# Mutations in a minibinder against UPF0235 protein G4O07_05050

The binder covered a surface of UPF0235 protein G4O07_05050, from Chloroflexota, made largely of loops and the strand ends beside them. Prolines and valines lay there alongside arginines and lysines. The binder had 64 residues and met this surface with two helices.

Target sequence: MPDDAGARLNIQVQPGASRNMITRYADGVLHVKIAAPPVRGKANQELVKFLSKVLGVSKSSVIIEKGTTSRRKVVLVEGMKQADAEAILGKQGKMV

Starting binder sequence: SEEDEEDFSKFWKEAMDRFYGDGAANRASMSPEERAAYERMTDYLYENGEEIFEAFLAAKRRRQ

Computed backbone of the complex, before any changes:
């Protein structure tokens, strides 16, 4: 049972009007604004696309494990170590 | 339809800009009542997105 599944991210999504962005990464929760409506999978697709770009992985590696119809989600990023994901996400917060 | 989804997406963007945009979305200036309403509405939006879309379509059809 090695840790080969990937990184798991606890995410809280907020509506965004024009841009996707990380607003906060604290207490083990990534707070993200997503500029897509929560209908017909649009918000989930946009979240997956946004995270894949931020983390530098394919969209197919980004899987919503829990919270498909909730703003609180658990996302698996296959093939990425937790520490690597956290380092990237921490840098995103410091660029502001 | 695709046109309906595009119409809804435009409506959604305009609504979110009003409620979550720069001038209206400054959460540091919210009263406690506004903050509570913001959190409740945000939960509702994500839990009920399909129902909101259906209501949008029904309203659109009544005007046609």
């Amino acid at each position: 049972m090695p840790d080969d599944a990937g990184a798991r991210l606890n995410i809280q999504v907020q509506p965004g009007a024009s841009r996707n962005m990380i607003t906060r990464y604290a207490d083990g929760v990534l707070h993200v604004k997503i500029a897509a409506p929560p209908v017909r999978g649009k918000a989930n697709q946009e979240l997956v696309k946004f995270l894949s770009k931020v983390l530098g992985v394919s969209k197919s590696s980004v899987i919503i494990e829990k919270g498909t119809t909730s703003r609180r989600k658990v996302v698996l990023v296959e093939g990425m170590k937790q520490a690597d994901a956290e380092a990237i996400l921490g840098k995103q917060g410091k660029m502001v | 339809s695709e046109e309906d989804e595009e119409d809804f997406s435009k409506f959604w963007k305009e609504a979110m800009d009003r409620f979550y945009g720069d001038g209206a979305a400054n959460r540091a200036s919210m009263s406690p009542e506004e903050r509570a309403a913001y959190e409740r509405m945000t939960d509702y939006l994500y839990e009920n997105g399909e129902e909101i879309f259906e209501a949008f379509l029904a309203a659109k059809r009544r005007r046609q």

All structures here were computed, so every effect on binding is a prediction and not a measurement. Each mutant was made from, and compared with, the incumbent, meaning the best design up to that point.

Mutant 1. Asp43Glu/Tyr46Lys changed the binder's second helix, where Asp43 had formed a salt bridge with target Arg71 and Tyr46 had rested against target Val13, Gln14, Pro15, Pro38 and Arg71. The pair was predicted to impair binding severely, and the starting design remained the incumbent. The mutant could not be placed reliably on the target. Trading an aromatic ring for a positive charge near an arginine was a plausible cause, though the two mutations were not separated.

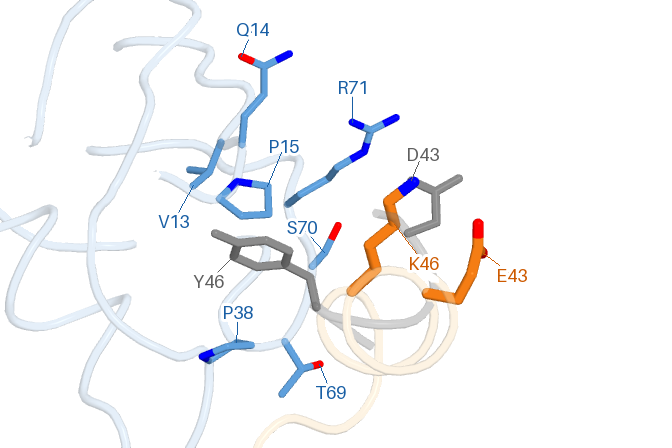
Tyr46Lys and Asp43Glu laid onto the earlier design's pose, with old side chains in gray, new ones in orange and target residues, including Pro15, Pro38 and Arg71, in blue. Each close-up shows one of several predicted models, with close polar atoms joined by dashes; only those that persist from model to model count as bonds in the text.

Mutant 2. Trp12Tyr/Gly23Met altered the first helix, where Trp12 had lain against target Pro37 and Pro38 and Gly23 had made no lasting contact. This mutant was expected to enhance affinity greatly and became the incumbent, carrying both mutations forward. Tyr12 kept those prolines and also reached target Pro15 and Gly16, while Met23 found no steady partner. Binder Ser9 gained contact with target Pro37, and binder Lys13 with target Gly16 and Ser18. Binder Tyr20 and Thr42 lost target Pro15, and binder Tyr46 lost target Gln14. The smaller ring may have let the helix settle differently against the loops.

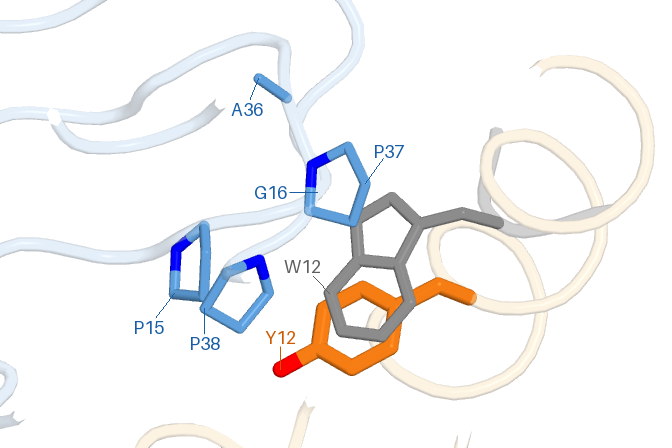
Trp12Tyr with target Pro15, Gly16, Ala36, Pro37 and Pro38.

Mutant 3. Tyr46Phe removed the hydroxyl from a binder residue that, in the incumbent, touched target Val13, Pro15, Pro38, Thr69, Ser70 and Arg71 and hydrogen-bonded to target Asn44 and Lys73. The mutation was predicted to impair binding sharply and was dropped. No dependable bound arrangement emerged. Since phenylalanine preserves the ring, the hydroxyl's hydrogen bonds probably did much to hold the binder in place.

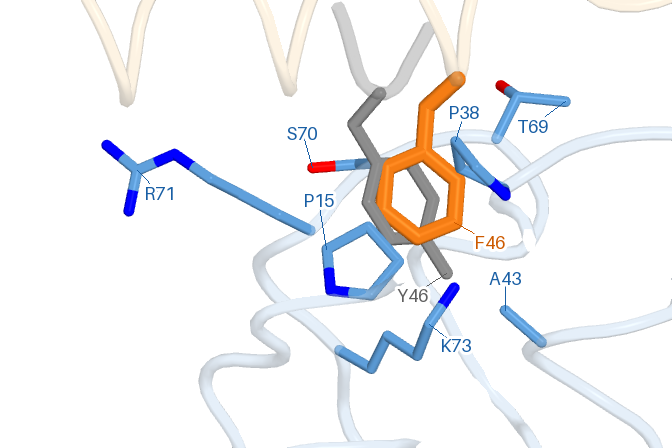
Tyr46Phe among target residues including Pro15, Pro38, Arg71 and Lys73.

Mutant 4. Lys13Arg exchanged one positive side chain for another at a binder position touching target Gly16 and Ser18. Affinity was expected to stay about the same, and the incumbent kept lysine. Arg13 held both contacts and added target Ala17. Either long, flexible side chain could apparently lie along this loop, with little to gain from the extra reach.

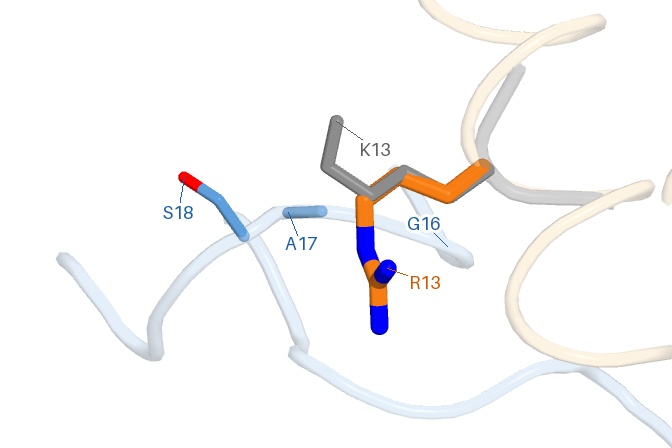
Lys13Arg beside target Gly16, Ala17 and Ser18.

Mutant 5. In Met41Leu/Gly49Gln, the binder's original methionine had no persistent target contact, and its glycine only grazed target Pro38 and Val39. Together the mutations were expected to reduce affinity greatly, and neither was retained. The binder's position became uncertain. Glutamine may have needed more room than the close approach to the target loop allowed, although an effect of Leu41 on the binder's own fold could not be excluded.

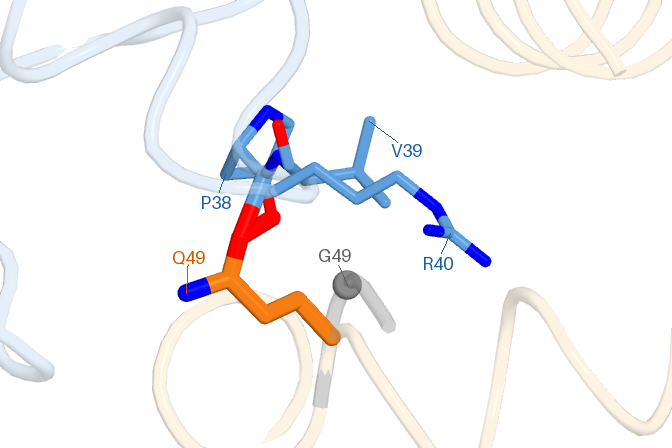
Gly49Gln near target Pro38, Val39 and Arg40.

Mutant 6. Phe8His/Met16Leu replaced two nonpolar residues of the binder's first helix. Phe8 had covered target Pro37 and Val39, and Met16 had leaned on target Pro15. The combination was predicted to impair binding heavily and was discarded. It gave no trustworthy model of the complex. Polar histidine might suit the proline and valine poorly, and branched leucine might lack methionine's reach, but the loss could not be assigned to either.

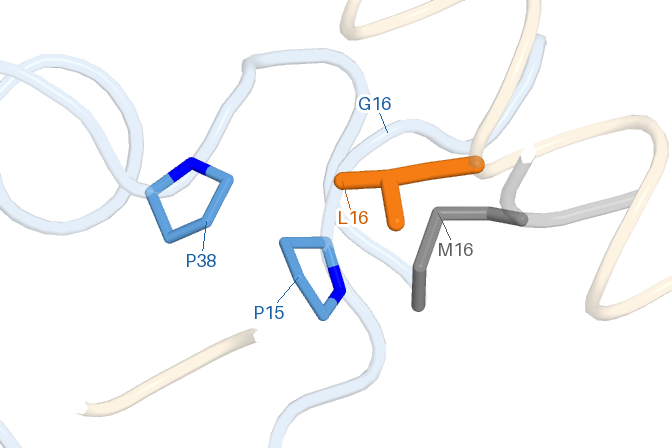
Met16Leu with target Pro15, Gly16 and Pro38.

Mutant 7. Ser9Val/Tyr20Arg changed binder residues that had touched target Pro37 and Gln14, respectively. The incumbent stood, as these mutations were expected to reduce affinity. Both new residues kept the old partners, and Arg20 added hydrogen bonds to the backbone of target Pro15 and Gly16, while binder Met16 lost target Pro15. The new polar bonds perhaps failed to repay that lost packing, though Val9 may also have contributed.

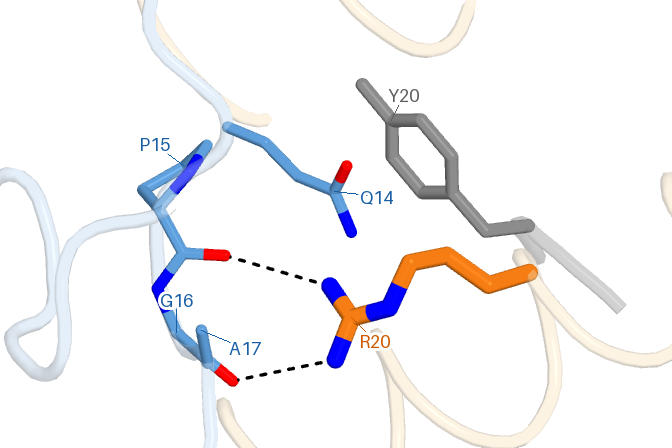
Tyr20Arg alongside target Gln14, Pro15, Gly16 and Ala17.

Mutant 8. Glu39Phe put an aromatic ring in place of a binder glutamate that formed salt bridges with target Arg71 and Arg72. Predicted binding was essentially unchanged, and Glu39 stayed. Phe39 only brushed target Arg71, binder Thr42 gained a hydrogen bond to that arginine, and binder Phe53 lost contact with target Arg40. The salt bridges may have been worth little, or the new hydrogen bond may have offset their loss.

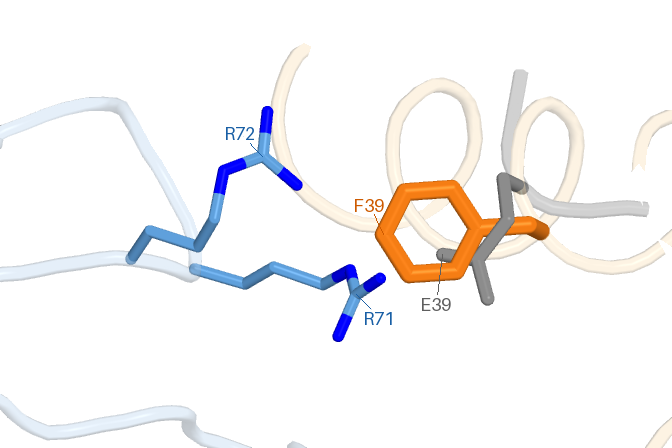
Glu39Phe next to target Arg71 and Arg72.

Mutant 9. Tyr12Trp restored the starting residue where the binder's tyrosine spanned target Pro15, Gly16, Pro37 and Pro38, leaving binder Met23 in place. The reversal was predicted to impair binding strongly and was rejected. Trp12 reached only target Pro37 and Pro38, and binder Lys13 lost target Gly16 and Ser18. Several starting contacts returned, including binder Tyr20 and Thr42 on target Pro15. Because it isolated position 12, this mutant pointed to tyrosine as the main source of the gain in mutant 2, probably through bridging the two proline-bearing segments.

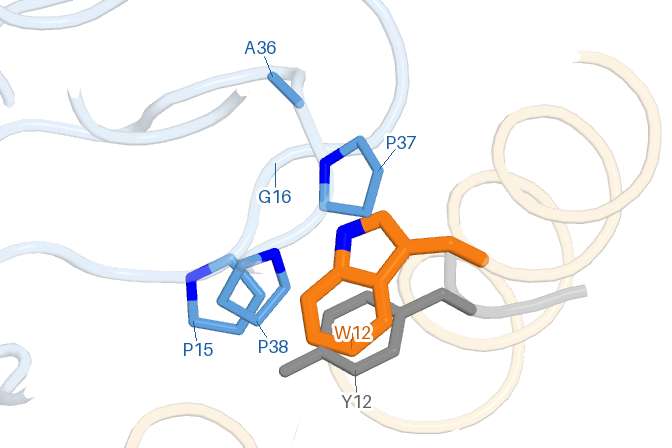
Tyr12Trp with target Pro15, Gly16, Ala36, Pro37 and Pro38.

Mutant 10. Lys13Arg/Tyr46Trp enlarged both the binder lysine beside target Gly16 and Ser18 and the tyrosine bonded to target Asn44 and Lys73. This pair was expected to reduce affinity steeply and was not carried forward. No convincing binding mode was found. Lys13Arg alone had been neutral, so tryptophan was the likely cause, being bulkier and lacking the tyrosine's hydroxyl.

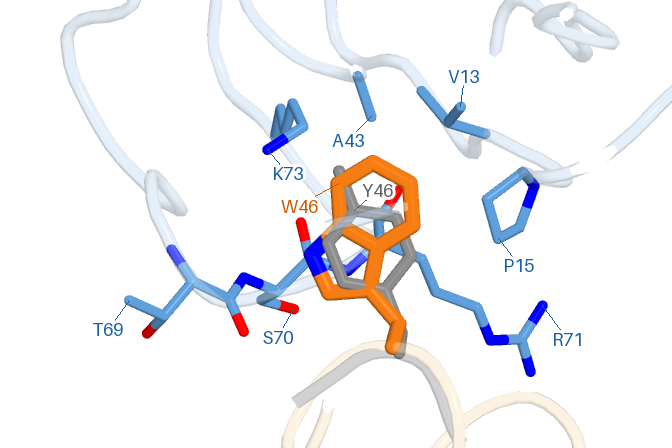
Tyr46Trp among target residues including Val13, Pro15, Arg71 and Lys73.

Mutant 11. Thr42Asp introduced a negative charge where the binder's threonine had rested on target Arg71. It was predicted to improve binding, and the mutant became the incumbent. Asp42 stayed against the arginine and added a salt bridge to it. Charge pairing with this basic part of the target was the simplest explanation.

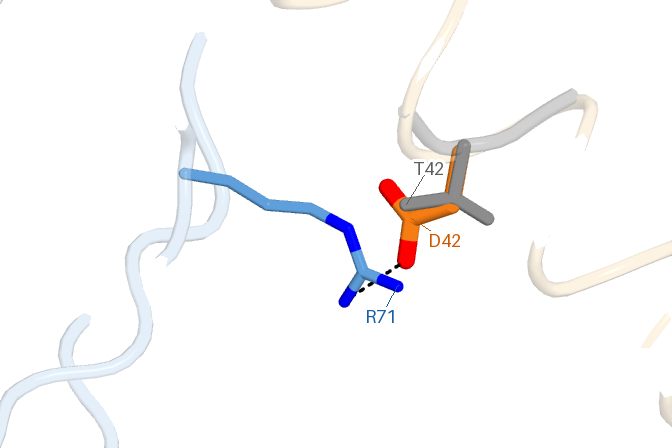
Thr42Asp beside target Arg71.

Mutant 12. Glu5Arg reversed the charge of a binder residue that had formed a salt bridge with target Lys42. The mutation was expected to reduce affinity, so glutamate was kept. Arg5 lost the bridge and made only glancing contact with target Arg40. A positive side chain was probably unwelcome near these basic residues.

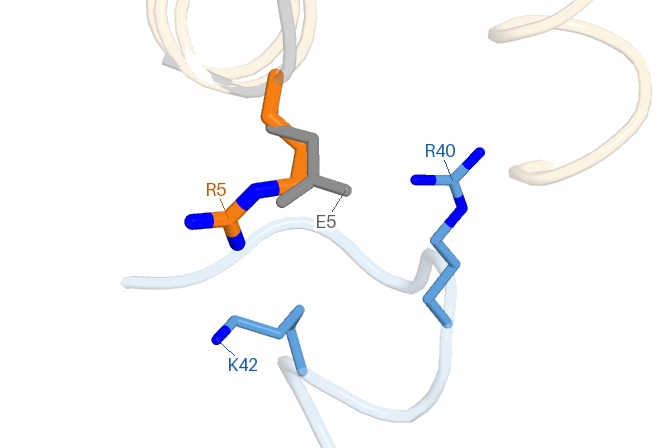
Glu5Arg with target Arg40 and Lys42.

Mutant 13. Phe8Leu/Lys13Val shortened the binder side chains lying on target Pro37 and Val39 and on target Gly16 and Ser18, respectively. The two together were predicted to impair binding severely, leaving the incumbent in place. Where the mutant would sit was unclear. Leucine may have covered less of the nonpolar patch, and valine is both short and less favorable in a helix, so either could have been responsible.

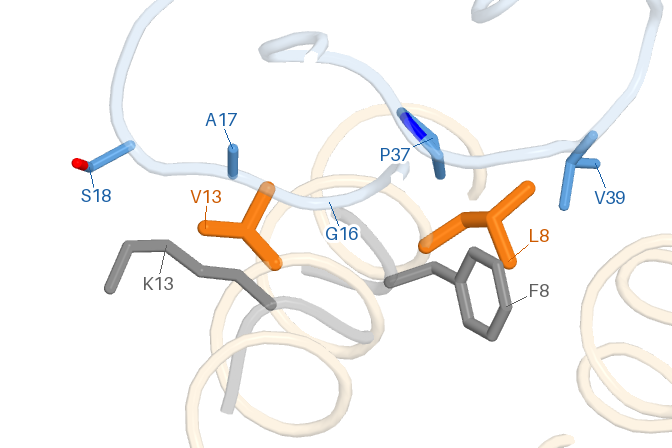
Lys13Val and Phe8Leu with target Gly16, Ala17, Ser18, Pro37 and Val39.

Mutant 14. Glu5Gln/Glu47Asp neutralized the binder's partner for target Lys42 and shortened a glutamate that had skimmed target Thr69 and Ser70. These mutations were expected to reduce affinity greatly and were set aside. Gln5 kept only faint contact with target Lys42, Asp47 lightly touched target Thr69, Ser70 and Arg71, and binder Tyr46 lost its hydrogen bond to target Asn44. The missing salt bridge and the disturbed tyrosine could both have mattered, in line with mutants 12 and 3.

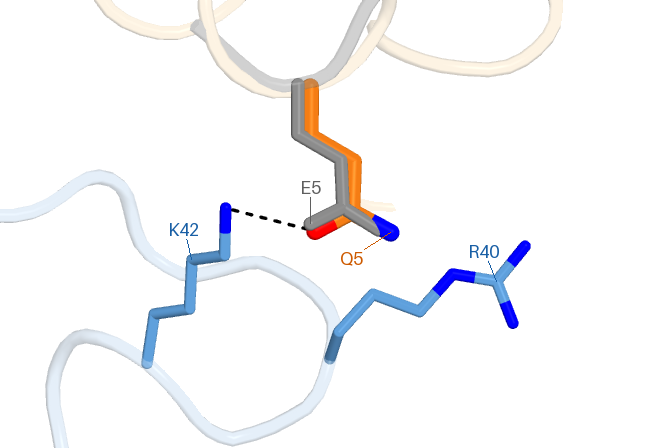
Glu5Gln near target Arg40 and Lys42.

Mutant 15. Asp43Asn removed the charge from a binder residue that formed salt bridges with target Arg71 and Arg72. No appreciable change in binding was predicted, and Asp43 remained. Asn43 hydrogen-bonded to the same arginines, which suggested that a neutral polar group of similar shape could serve about as well.

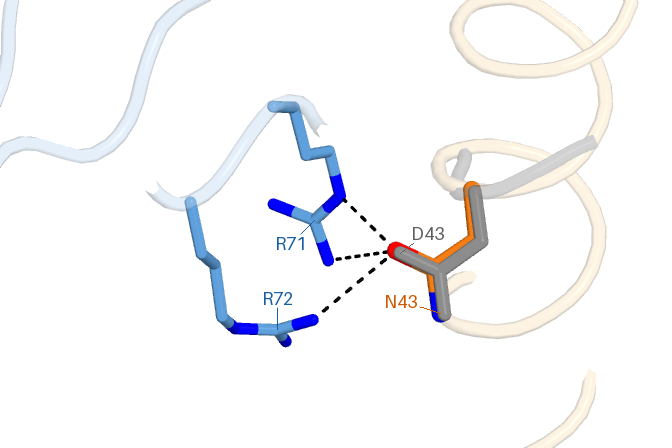
Asp43Asn with target Arg71 and Arg72.

Mutant 16. Tyr20Asp/Tyr46Asn swapped two binder rings for short polar side chains. Tyr20 had touched target Gln14, while Tyr46 had occupied the site bordered by target Pro15, Pro38 and Arg71. The mutant was predicted to impair binding drastically and went no further. Its placement was too uncertain for contacts to be read. Asparagine probably could not fill the Tyr46 site or reach its hydrogen-bond partners, although Asp20 may have added to the loss.

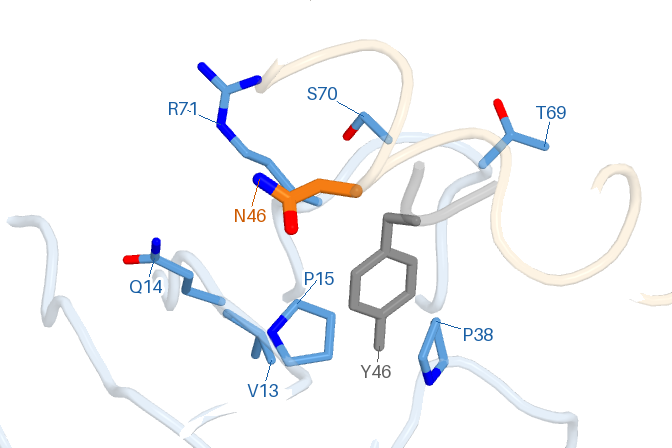
Tyr46Asn among target residues including Val13, Pro15, Pro38 and Arg71.

Mutant 17. Gly49Tyr added a large side chain where the binder had made only slight contact with target Pro38 and Val39. It was expected to reduce affinity by a wide margin, and glycine was retained. Tyr49 lay against target Pro37, Pro38 and Val39, but binder Phe8 lost target Pro37 and Val39, and binder Glu5 lost its salt bridge to target Lys42. The new ring appeared to displace the first helix from a patch it already covered.

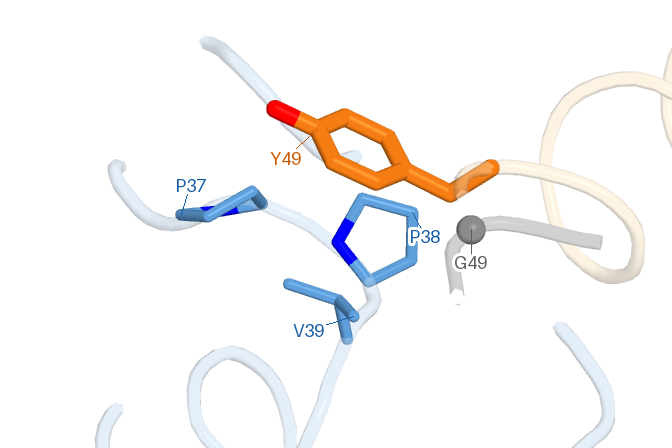
Gly49Tyr with target Pro37, Pro38 and Val39.

Mutant 18. Asp42Gly/Phe53Leu removed a binder side chain paired with target Arg71 and trimmed another that had rested on target Val39 and Arg40. The combination was predicted to improve binding and became the incumbent. Gly42 scarcely reached target Arg71, and Leu53 kept only target Val39. These diminished contacts did not explain the gain, and neither mutation was tried alone.

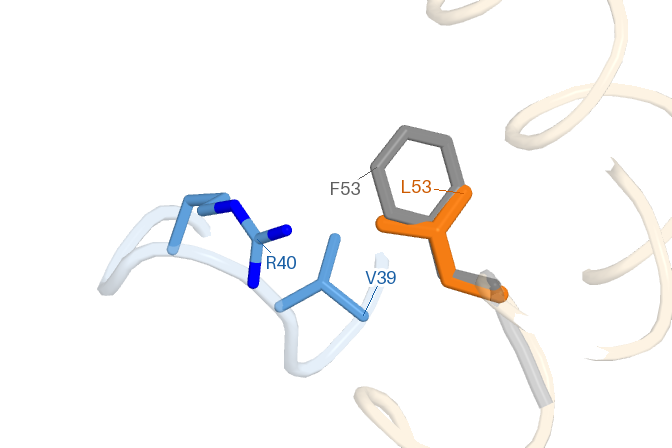
Phe53Leu beside target Val39 and Arg40.

Mutant 18 was the best design overall. It carried Trp12Tyr/Gly23Met/Thr42Gly/Phe53Leu relative to the start, a set expected to enhance affinity greatly, and its interface was modeled with confidence.

Final binder sequence: SEEDEEDFSKFYKEAMDRFYGDMAANRASMSPEERAAYERMGDYLYENGEEILEAFLAAKRRRQ

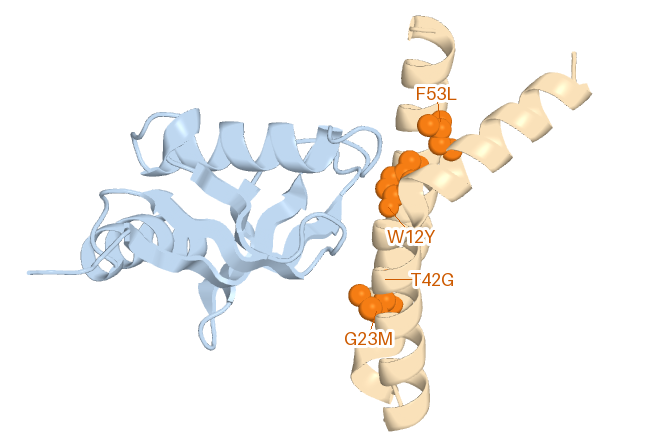
The final complex, with the target in pale blue, the binder in pale orange and side chains that differ from the start as orange spheres.

Above all, the predictions favored two binder tyrosines. Tyr46 lay against target Pro15 and Pro38 while hydrogen-bonding to target Asn44 and Lys73, and every mutant that replaced it fared far worse, even with phenylalanine. Tyr12 linked target Pro15 and Gly16 to Pro37 and Pro38, which tryptophan did not. Around these, the favored binder kept Phe8 on target Pro37 and Val39 and Met16 on target Pro15, though both were changed only in double mutants. Binder position 13 accepted lysine or arginine, and a nonpolar residue at 53 covered target Val39.

The predicted value of charge depended on its location. Glutamate was preferred at binder position 5, opposite target Lys42. Facing target Arg71 and Arg72, binder positions 39 and 43 could each lose their charge with little effect, and aspartate outdid threonine at 42 yet was absent from the best design. The predictions argued against a positive charge at binder position 5, larger rings at 12 or 46, and bulk in place of Gly49, where added contacts came at the expense of existing ones.